Biochemist: Which surface does this 81-residue minibinder cover on the putative (5-formylfuran-3-yl)methyl phosphate synthase of Methylorubrum extorquens?

The target sequence is: MSDIVSISSARPRLLVSVRGPDEALTALRAGADLIDAKDPERGALGALPPETVRAIVAGVGGRAVTSAVAGDGTGREIAAAIATIAATGVDFIKIAVGGADDAALAEAAAQAPGRVIGVLFAEDDVAEDGPARLAAAGFVGAMIDTRGKSGTTLTSLMAAPQLAAFVAGCRTHGLMSGLAGSLGLGDIPVLARLDPDYLGFRGGLCRASDRRQALDGARVAQAVEAMRAGPRADAA

The starting binder is: SDEDVQYLIELINELMDEAQDLVRSGNPKKATRLIELIQFLIEYADWLAEKGDPELAEKLQEYIDRATEILTELQDALSKQ

Predicted complex (target, then binder):
């Protein structure tokens, strides 16, 4: 049982952020590896209602890994949000961790042991020791995302060596690693070379490349194909 | 910039030391993944050398040549495990 989530792959997995069960099924049918429940209308890390997250989990039916955003609150608010999202049956819970001290990080991770992923925003200067601190606090993973969604992309905010250092740090400390932040299909060949556990998408896979529009199954399928092709995209 | 290049060199050196330790300790799966990441960073350094001023490019190229030799030796050692 310990290996059912641990997929041995030389390629990153595709995480797709969805806003409801219909989009979850669209992403699943197109081949997404992780289905992430997130409200695109409520900022960079918007939580969906728990009943919506439960519907997503039920619709996926164990055919893919699921995650859900609990938010970017602090103290008792984030602890309550983690507990609420944990009760939906989602596999992983994502929270923003910028500015929290070590005690606050440990309290958050303890709400759902082994299931909490810390989100660091590229705009906030990702600390070199971020992975070490999150691992020591009991997080299962760490990821980088972007706060701004208008044309500011992960790769415009962080150079490849900084991203490589993050991924390497996560591996050193036994954390699952993710990279996201207004990614498009063209980002996949380079970011896959960094060997994160997953790359996260929404806006680039939605109609008009607008994260508030509906998820486009054909675009999800294109991303799946690009992930499976590996780093030789320039040979095409 | 000089600061970006220095950061890159220090990162490659750190990861190379870790890769050497993984090869010595007989951990081929972790070593392979780290070697692939180091290879990417060396390619990135080569791209920076093409974009940099002549003095910085020459210095970076000397580093790239040496890092490539060390990485090749690691890949050879790994293949014998």
């Amino acid at each position: 049982m310990s290996d059912i989530v641990s997929i041995s792959s030389a390629r990153p997995r595709l995480l797709v952020s969805v806003r409801g069960p219909d989009e979850a099924l669209t992403a699943l049918r197109a081949g997404a590896d992780l289905i992430d429940a997130k409200d695109p209308e409520r900022g960079a890390l918007g939580a969906l209602p728990p009943e919506t997250v439960r519907a997503i989990v039920a619709g996926v039916g164990g055919r893919a890994v699921t995650s859900a955003v609990a938010g970017d609150g602090t103290g008792r608010e984030i602890a309550a949000a983690i507990a609420t999202i944990a009760a939906t049956g989602v596999d992983f819970i994502k929270i923003a961790v910028g500015g929290a001290d070590d005690a606050a990080l440990a309290e958050a991770a303890a709400q759902a042991p082994g299931r909490v992923i810390g989100v660091l925003f590229a705009e906030d200067d990702v600390a070199e020791d971020g992975p070490a601190r999150l691992a020591a606090a009991g997080f299962v993973g760490a990821m980088i995302d972007t706060r701004g969604k208008s044309g500011t992309t992960l790769t415009s905010l962080m150079a490849a060596p900084q991203l490589a250092a993050f991924v390497a740090g996560c591996r050193t400390h036994g954390l699952m690693s993710g990279l996201a932040g207004s990614l498009g299909l063209g980002d996949i060949p380079v970011l896959a070379r960094l060997d994160p556990d997953y790359l996260g998408f929404r806006g680039g896979l939605c109609r008009a490349s607008d994260r508030r529009q509906a998820l486009d199954g054909a675009r999800v399928a294109q991303a799946v194909e690009a992930m499976r092709a590996g780093p030789r995209a320039d040979a095409a | 910039s000089d600061e970006d290049v220095q950061y890159l060199i220090e990162l490659i050196n750190e990861l190379m030391d870790e890769a050497q330790d993984l090869v010595r300790s007989g951990n081929p799966k972790k070593a392979t993944r780290l070697i692939e990441l180091i290879q990417f960073l060396i390619e990135y350094a080569d791209w920076l050398a093409e974009k940099g001023d002549p003095e910085l490019a020459e210095k970076l190229q000397e580093y790239i040549d040496r890092a490539t030799e060390i990485l090749t030796e690691l890949q050879d050692a790994l293949s014998k495990q």

Structural biologist: It covers a largely nonpolar patch with charged edges. All structures and binding outcomes here are computed predictions, with no experimental measurements behind them. On binder helix 2, Leu37, Phe40, Leu41 and Tyr44 lie across target Ala160, Pro161, Ala164, Val190, Arg193 and Leu194. Helix 1 adds Tyr7, Leu8 and Leu11 around target Pro161.

Biochemist: Will the binder replacements p.Leu11Met, p.Lys29Glu and p.Lys30Glu let it engage the target more strongly?

Structural biologist: No, predicted binding is about as strong, so the starting design stays. Binder Leu11 rests against target Pro161 and Ala165, whereas the more flexible methionine meets Pro189, Val190 and Arg193 in a different pose. Binder positions 29 and 30 make no lasting contact with either charge.

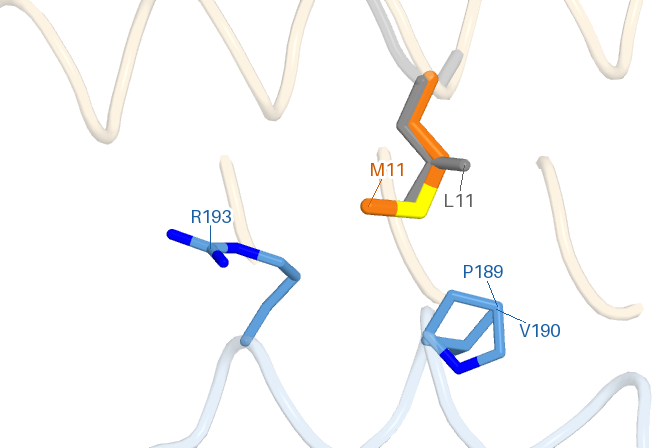
Binder p.Leu11Met is shown near target Pro189, Val190 and Arg193, with the old binder overlaid on the new pose, the old side chain gray, the new one orange and target residues blue. Here and below, any dashes link polar atoms that lie close in one sampled model; the text goes by what most predictions agree on, which may be fewer bonds.

Biochemist: Rank p.Tyr7Met with p.Phe40Leu against the starting design: which binds more strongly?

Structural biologist: The starting design, by a wide predicted margin. Binder Phe40 spans target Ala160, Val190, Arg193 and Leu194, while the smaller leucine sits against Pro161 and Ala164 in a shifted pose. Binder position 7 moves from target Pro161 and Gln162 to Glu128 and Asp129, and binder Leu8 and Leu11 also leave Pro161. The aromatic rings probably help seat the binder, though their effects cannot be separated.

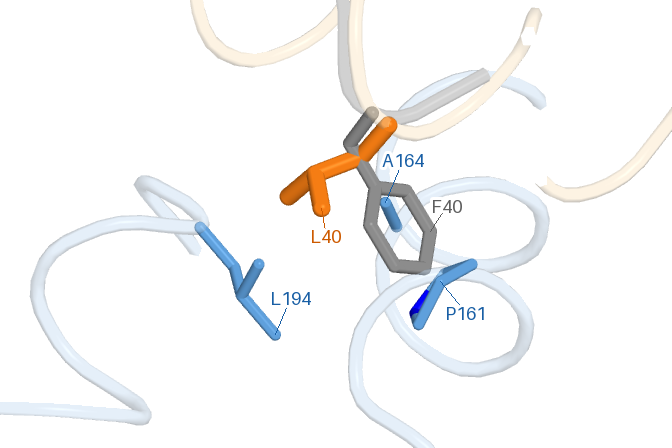
Binder p.Phe40Leu is shown with target Pro161, Ala164 and Leu194, the old binder overlaid on the new pose.

Biochemist: Consider p.Glu43Tyr with p.Tyr44Lys. Does that raise, lower or preserve binding?

Structural biologist: It lowers predicted binding sharply. Binder Glu43 forms a salt bridge with target Arg193, and binder Tyr44 covers target Ala160 and Pro161. The mutant cannot be placed reliably on the target. Losing the charge pair, putting lysine over a nonpolar surface, or both could be responsible.

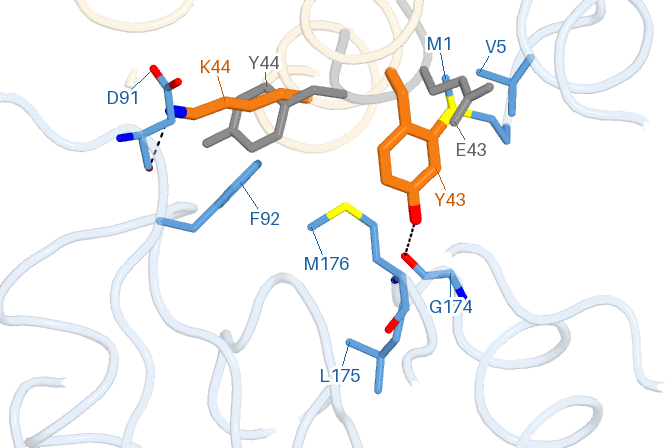
Binder p.Glu43Tyr and p.Tyr44Lys are overlaid with the old binder in the new pose, near target Met1, Val5, Asp91, Phe92, Gly174, Leu175 and Met176.

Biochemist: Will p.Glu14Tyr, p.Lys29Glu and p.Lys30Glu give stronger engagement?

Structural biologist: Yes, the prediction is stronger, and this becomes the best design so far. Binder Glu14 lies near the like charge of target Glu128, whereas tyrosine just grazes target Thr172. Binder position 30, previously out of contact, now brushes target Arg171, while position 29 stays free. Better charge matching is a plausible reason, but no single replacement can take the credit.

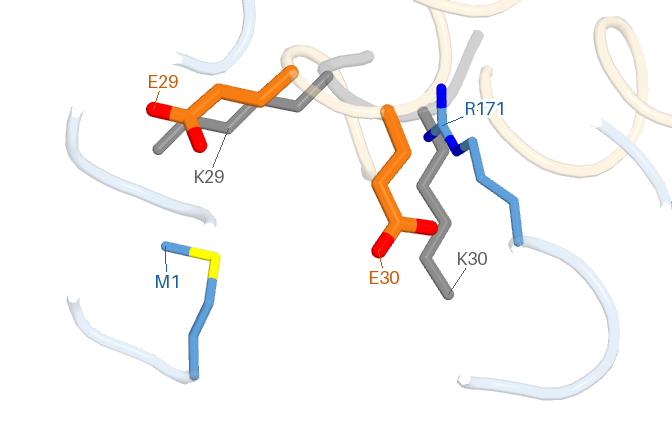
Binder p.Lys30Glu and p.Lys29Glu are shown with target Met1 and Arg171.

Biochemist: How does p.Tyr14Glu with p.Glu29Arg rank against the best design so far?

Structural biologist: They look equivalent in the prediction, so neither replacement is kept. The pose differs, binder position 14 loses its light contact with target Thr172, and position 29 remains unengaged. Neither Tyr14 nor Glu29 seems essential to the binder.

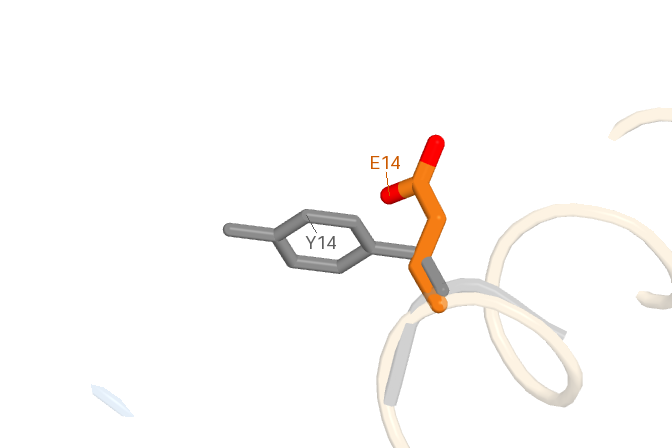
Binder p.Tyr14Glu is shown with the old binder overlaid on the new pose and no target residue near enough to draw.

Biochemist: Consider p.Arg33Gln alone. Is binding raised, lowered or preserved?

Structural biologist: It is predicted to fall greatly. In the best design so far, binder Arg33 forms a salt bridge with target Asp195, hydrogen-bonds to the backbone of target Ser9, and lies against target Arg171 despite their like charges. With glutamine, no dependable pose emerges. Being shorter and neutral, it cannot form that salt bridge, which suggests that arginine's attractions outweigh the nearby repulsion.

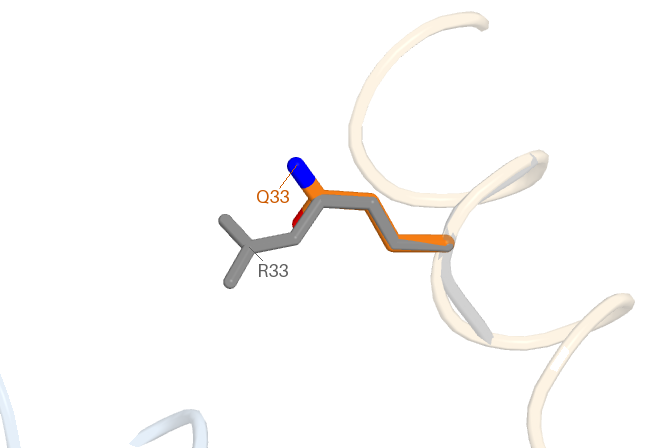
Binder p.Arg33Gln is shown with the old binder superposed on the new pose and no target residue within drawing range.

Biochemist: Will p.Tyr14Glu with p.Leu41Ile make the binder hold more strongly?

Structural biologist: No, about as strongly in the model, and the mutant is set aside. In a different pose, binder position 14 trades target Thr172 for a salt bridge with Arg232, though close to the like charge of Asp234. Binder Leu41 contacts target Pro161 and Ala164, whereas isoleucine meets Val190. The new contacts bring no evident net gain.

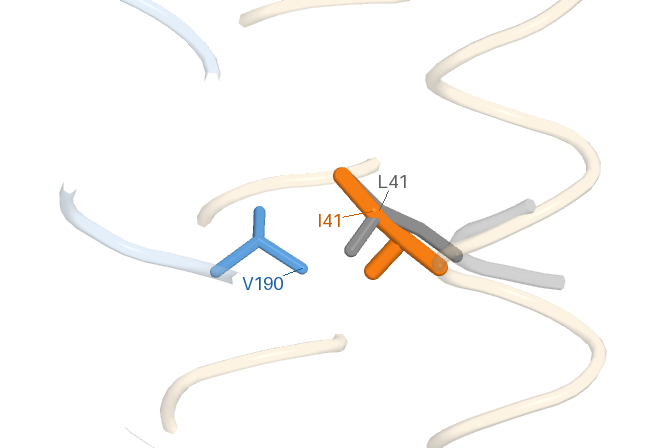
Binder p.Leu41Ile is shown with target Val190, the old binder overlaid on the new pose.

Biochemist: Rank p.Tyr14Glu with p.Trp47Tyr against the best design so far. Which is stronger?

Structural biologist: The mutant is predicted to be slightly stronger, and both replacements carry forward. Binder position 14 gives up its glancing contact with target Thr172, and neither aromatic residue at binder position 47 touches the target consistently. The contacts do not explain this small gain.

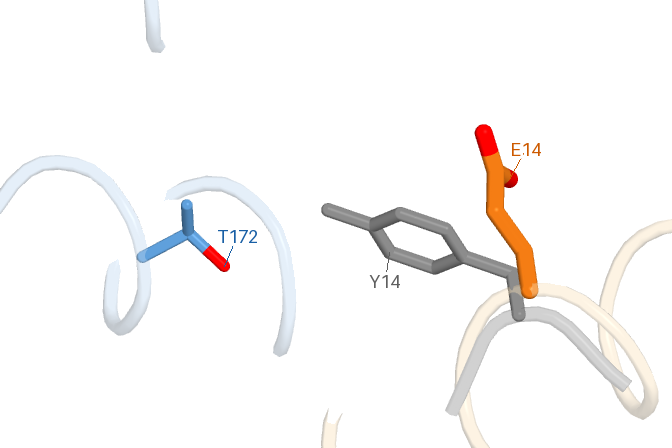
Binder p.Tyr14Glu is shown with target Thr172.

Biochemist: Consider p.Gln39Arg, p.Lys59Phe and p.Arg66Trp. What happens to binding?

Structural biologist: Predicted binding is preserved, and the best design so far stands. Binder position 39 only skims target Arg193 with either side chain, and positions 59 and 66, on helix 3, stay off the interface. Elsewhere, binder Tyr7 gains a hydrogen bond to target Glu128, and binder Glu18 and Arg33 settle against target Thr172 and Ser9 respectively, without apparent benefit.

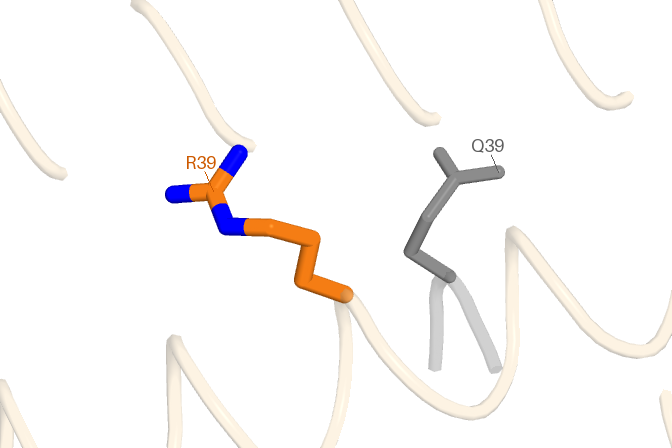
Binder p.Gln39Arg is shown with no target residue close enough to draw.

Biochemist: Will p.Gln39Arg with p.Ala45Val strengthen engagement?

Structural biologist: No, modelled binding is weaker, so both are dropped. The pose changes, and binder position 39 leaves the edge of target Arg193 to hydrogen-bond with the backbone of target Thr155. Binder position 45 has no stable target contact either way. Since Arg39 is tolerated in the previous mutant, I suspect the valine, whose branched side chain suits helices less well than alanine, but it is not isolated here.

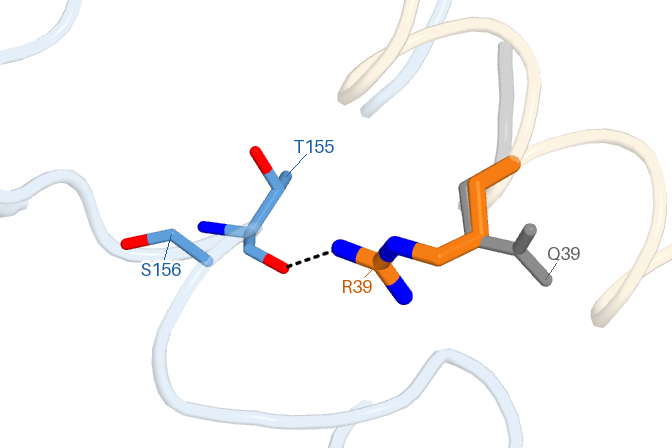
Binder p.Gln39Arg is shown with target Thr155 and Ser156, the old binder overlaid on the new pose.

Biochemist: Which binds more strongly, p.Glu30Arg with p.Tyr47Trp or the best design so far?

Structural biologist: The best design so far is predicted to be far stronger. There, binder Glu30 forms a salt bridge with target Arg171. Arginine only grazes target Arg171 and Thr172, and brings a like charge where there was an opposite one. Binder position 47 goes from no regular contact to brushing target Ala236. The charge reversal looks the likelier cause, although the replacements come together.

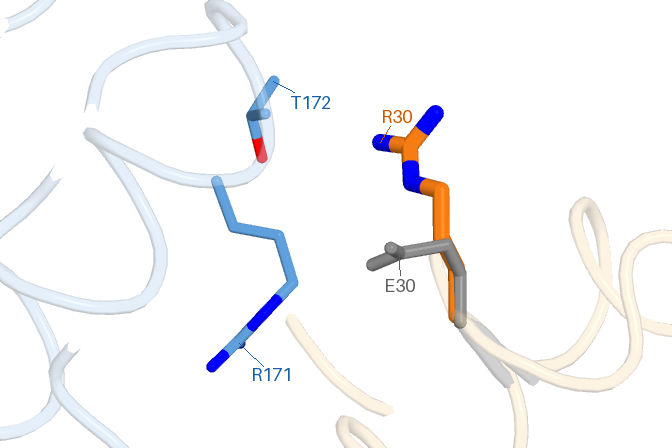
Binder p.Glu30Arg is shown with target Arg171 and Thr172, the old binder overlaid on the new pose.

Biochemist: Consider p.Glu18Asp with p.Tyr47Trp. Does that raise, lower or preserve binding?

Structural biologist: It raises predicted binding, making this the best design so far. Binder Glu18 hydrogen-bonds to target Thr172, while the shorter aspartate has no persistent partner, and neither does either residue at binder position 47. The pose shifts, but these contacts leave the gain unexplained. Trp47 is evidently tolerated here, which adds to the case against Arg30 in the previous mutant.

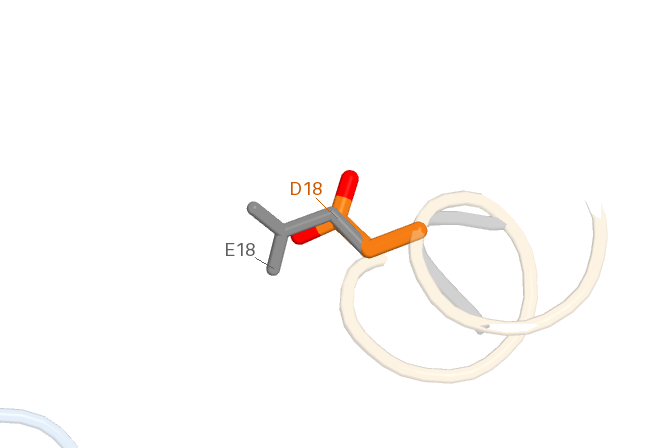
Binder p.Glu18Asp is shown with the old binder overlaid on the new pose and no target residue near enough to draw.

Biochemist: Will p.Met16Leu with p.Asp18Glu let the binder engage more strongly?

Structural biologist: No, about as strongly by prediction, so neither is adopted. Neither binder position holds a target contact before or after, although binder Leu41 gains packing against target Arg193. Restoring glutamate at no evident cost casts doubt on Asp18 as the sole source of the preceding gain.

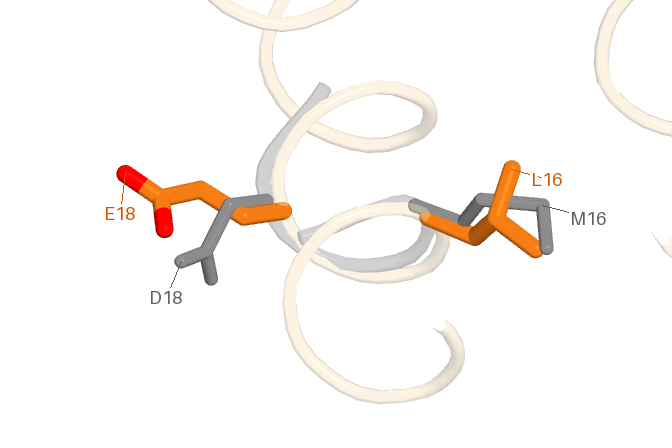
Binder p.Met16Leu and p.Asp18Glu are shown with no target residue within drawing range.

Biochemist: Rank p.Glu14Asp with p.Asp18Glu against the best design so far. Which is stronger?

Structural biologist: Neither; their computed binding looks equivalent, and the mutant is not kept. Both binder positions remain acidic and without a settled target contact, so side-chain length seems to matter little here. Binder Tyr7 gains a hydrogen bond to the backbone of target Ala229, with no clear advantage.

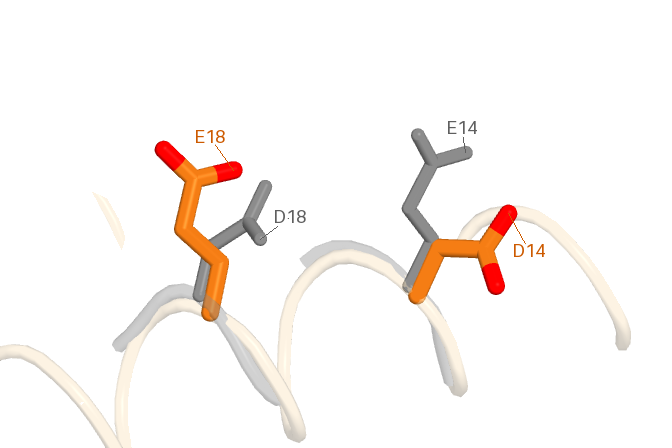
Binder p.Glu14Asp and p.Asp18Glu are shown with no target residue close enough to draw.

Biochemist: Which design is best overall?

Structural biologist: The one carrying p.Glu18Asp, p.Lys29Glu and p.Lys30Glu, with binder Glu14 and Trp47 back as they began. It is predicted to bind far more strongly than the starting design, with a confidently modelled interface.

Its sequence is: SDEDVQYLIELINELMDDAQDLVRSGNPEEATRLIELIQFLIEYADWLAEKGDPELAEKLQEYIDRATEILTELQDALSKQ

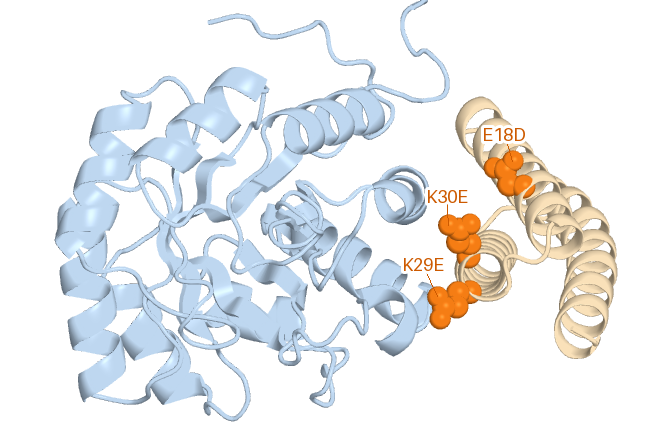
The whole final complex is shown with the target pale blue, the binder pale orange and the side chains that differ from the start as orange spheres.

Biochemist: So what does this target want from a binder?

Structural biologist: The predictions favor aromatic side chains on binder helix 2 over the target's nonpolar helical patch. In the final design, binder Phe40 covers target Ala160, Val190 and Leu194, and binder Tyr44 rests on target Ala160. At the rim, they favor arginine at binder position 33 and probably glutamate at 30, although the respective salt bridges to target Asp195 and Arg171 appear in intermediate designs and are not among the final contacts. Binder positions 14, 18, 29 and 47 look more permissive.

The predictions argue against glutamine at binder position 33. On the less direct evidence of paired replacements, they also discourage arginine at 30, valine at 45, removing the rings at 7 and 40, and exchanging Glu43 and Tyr44 for tyrosine and lysine.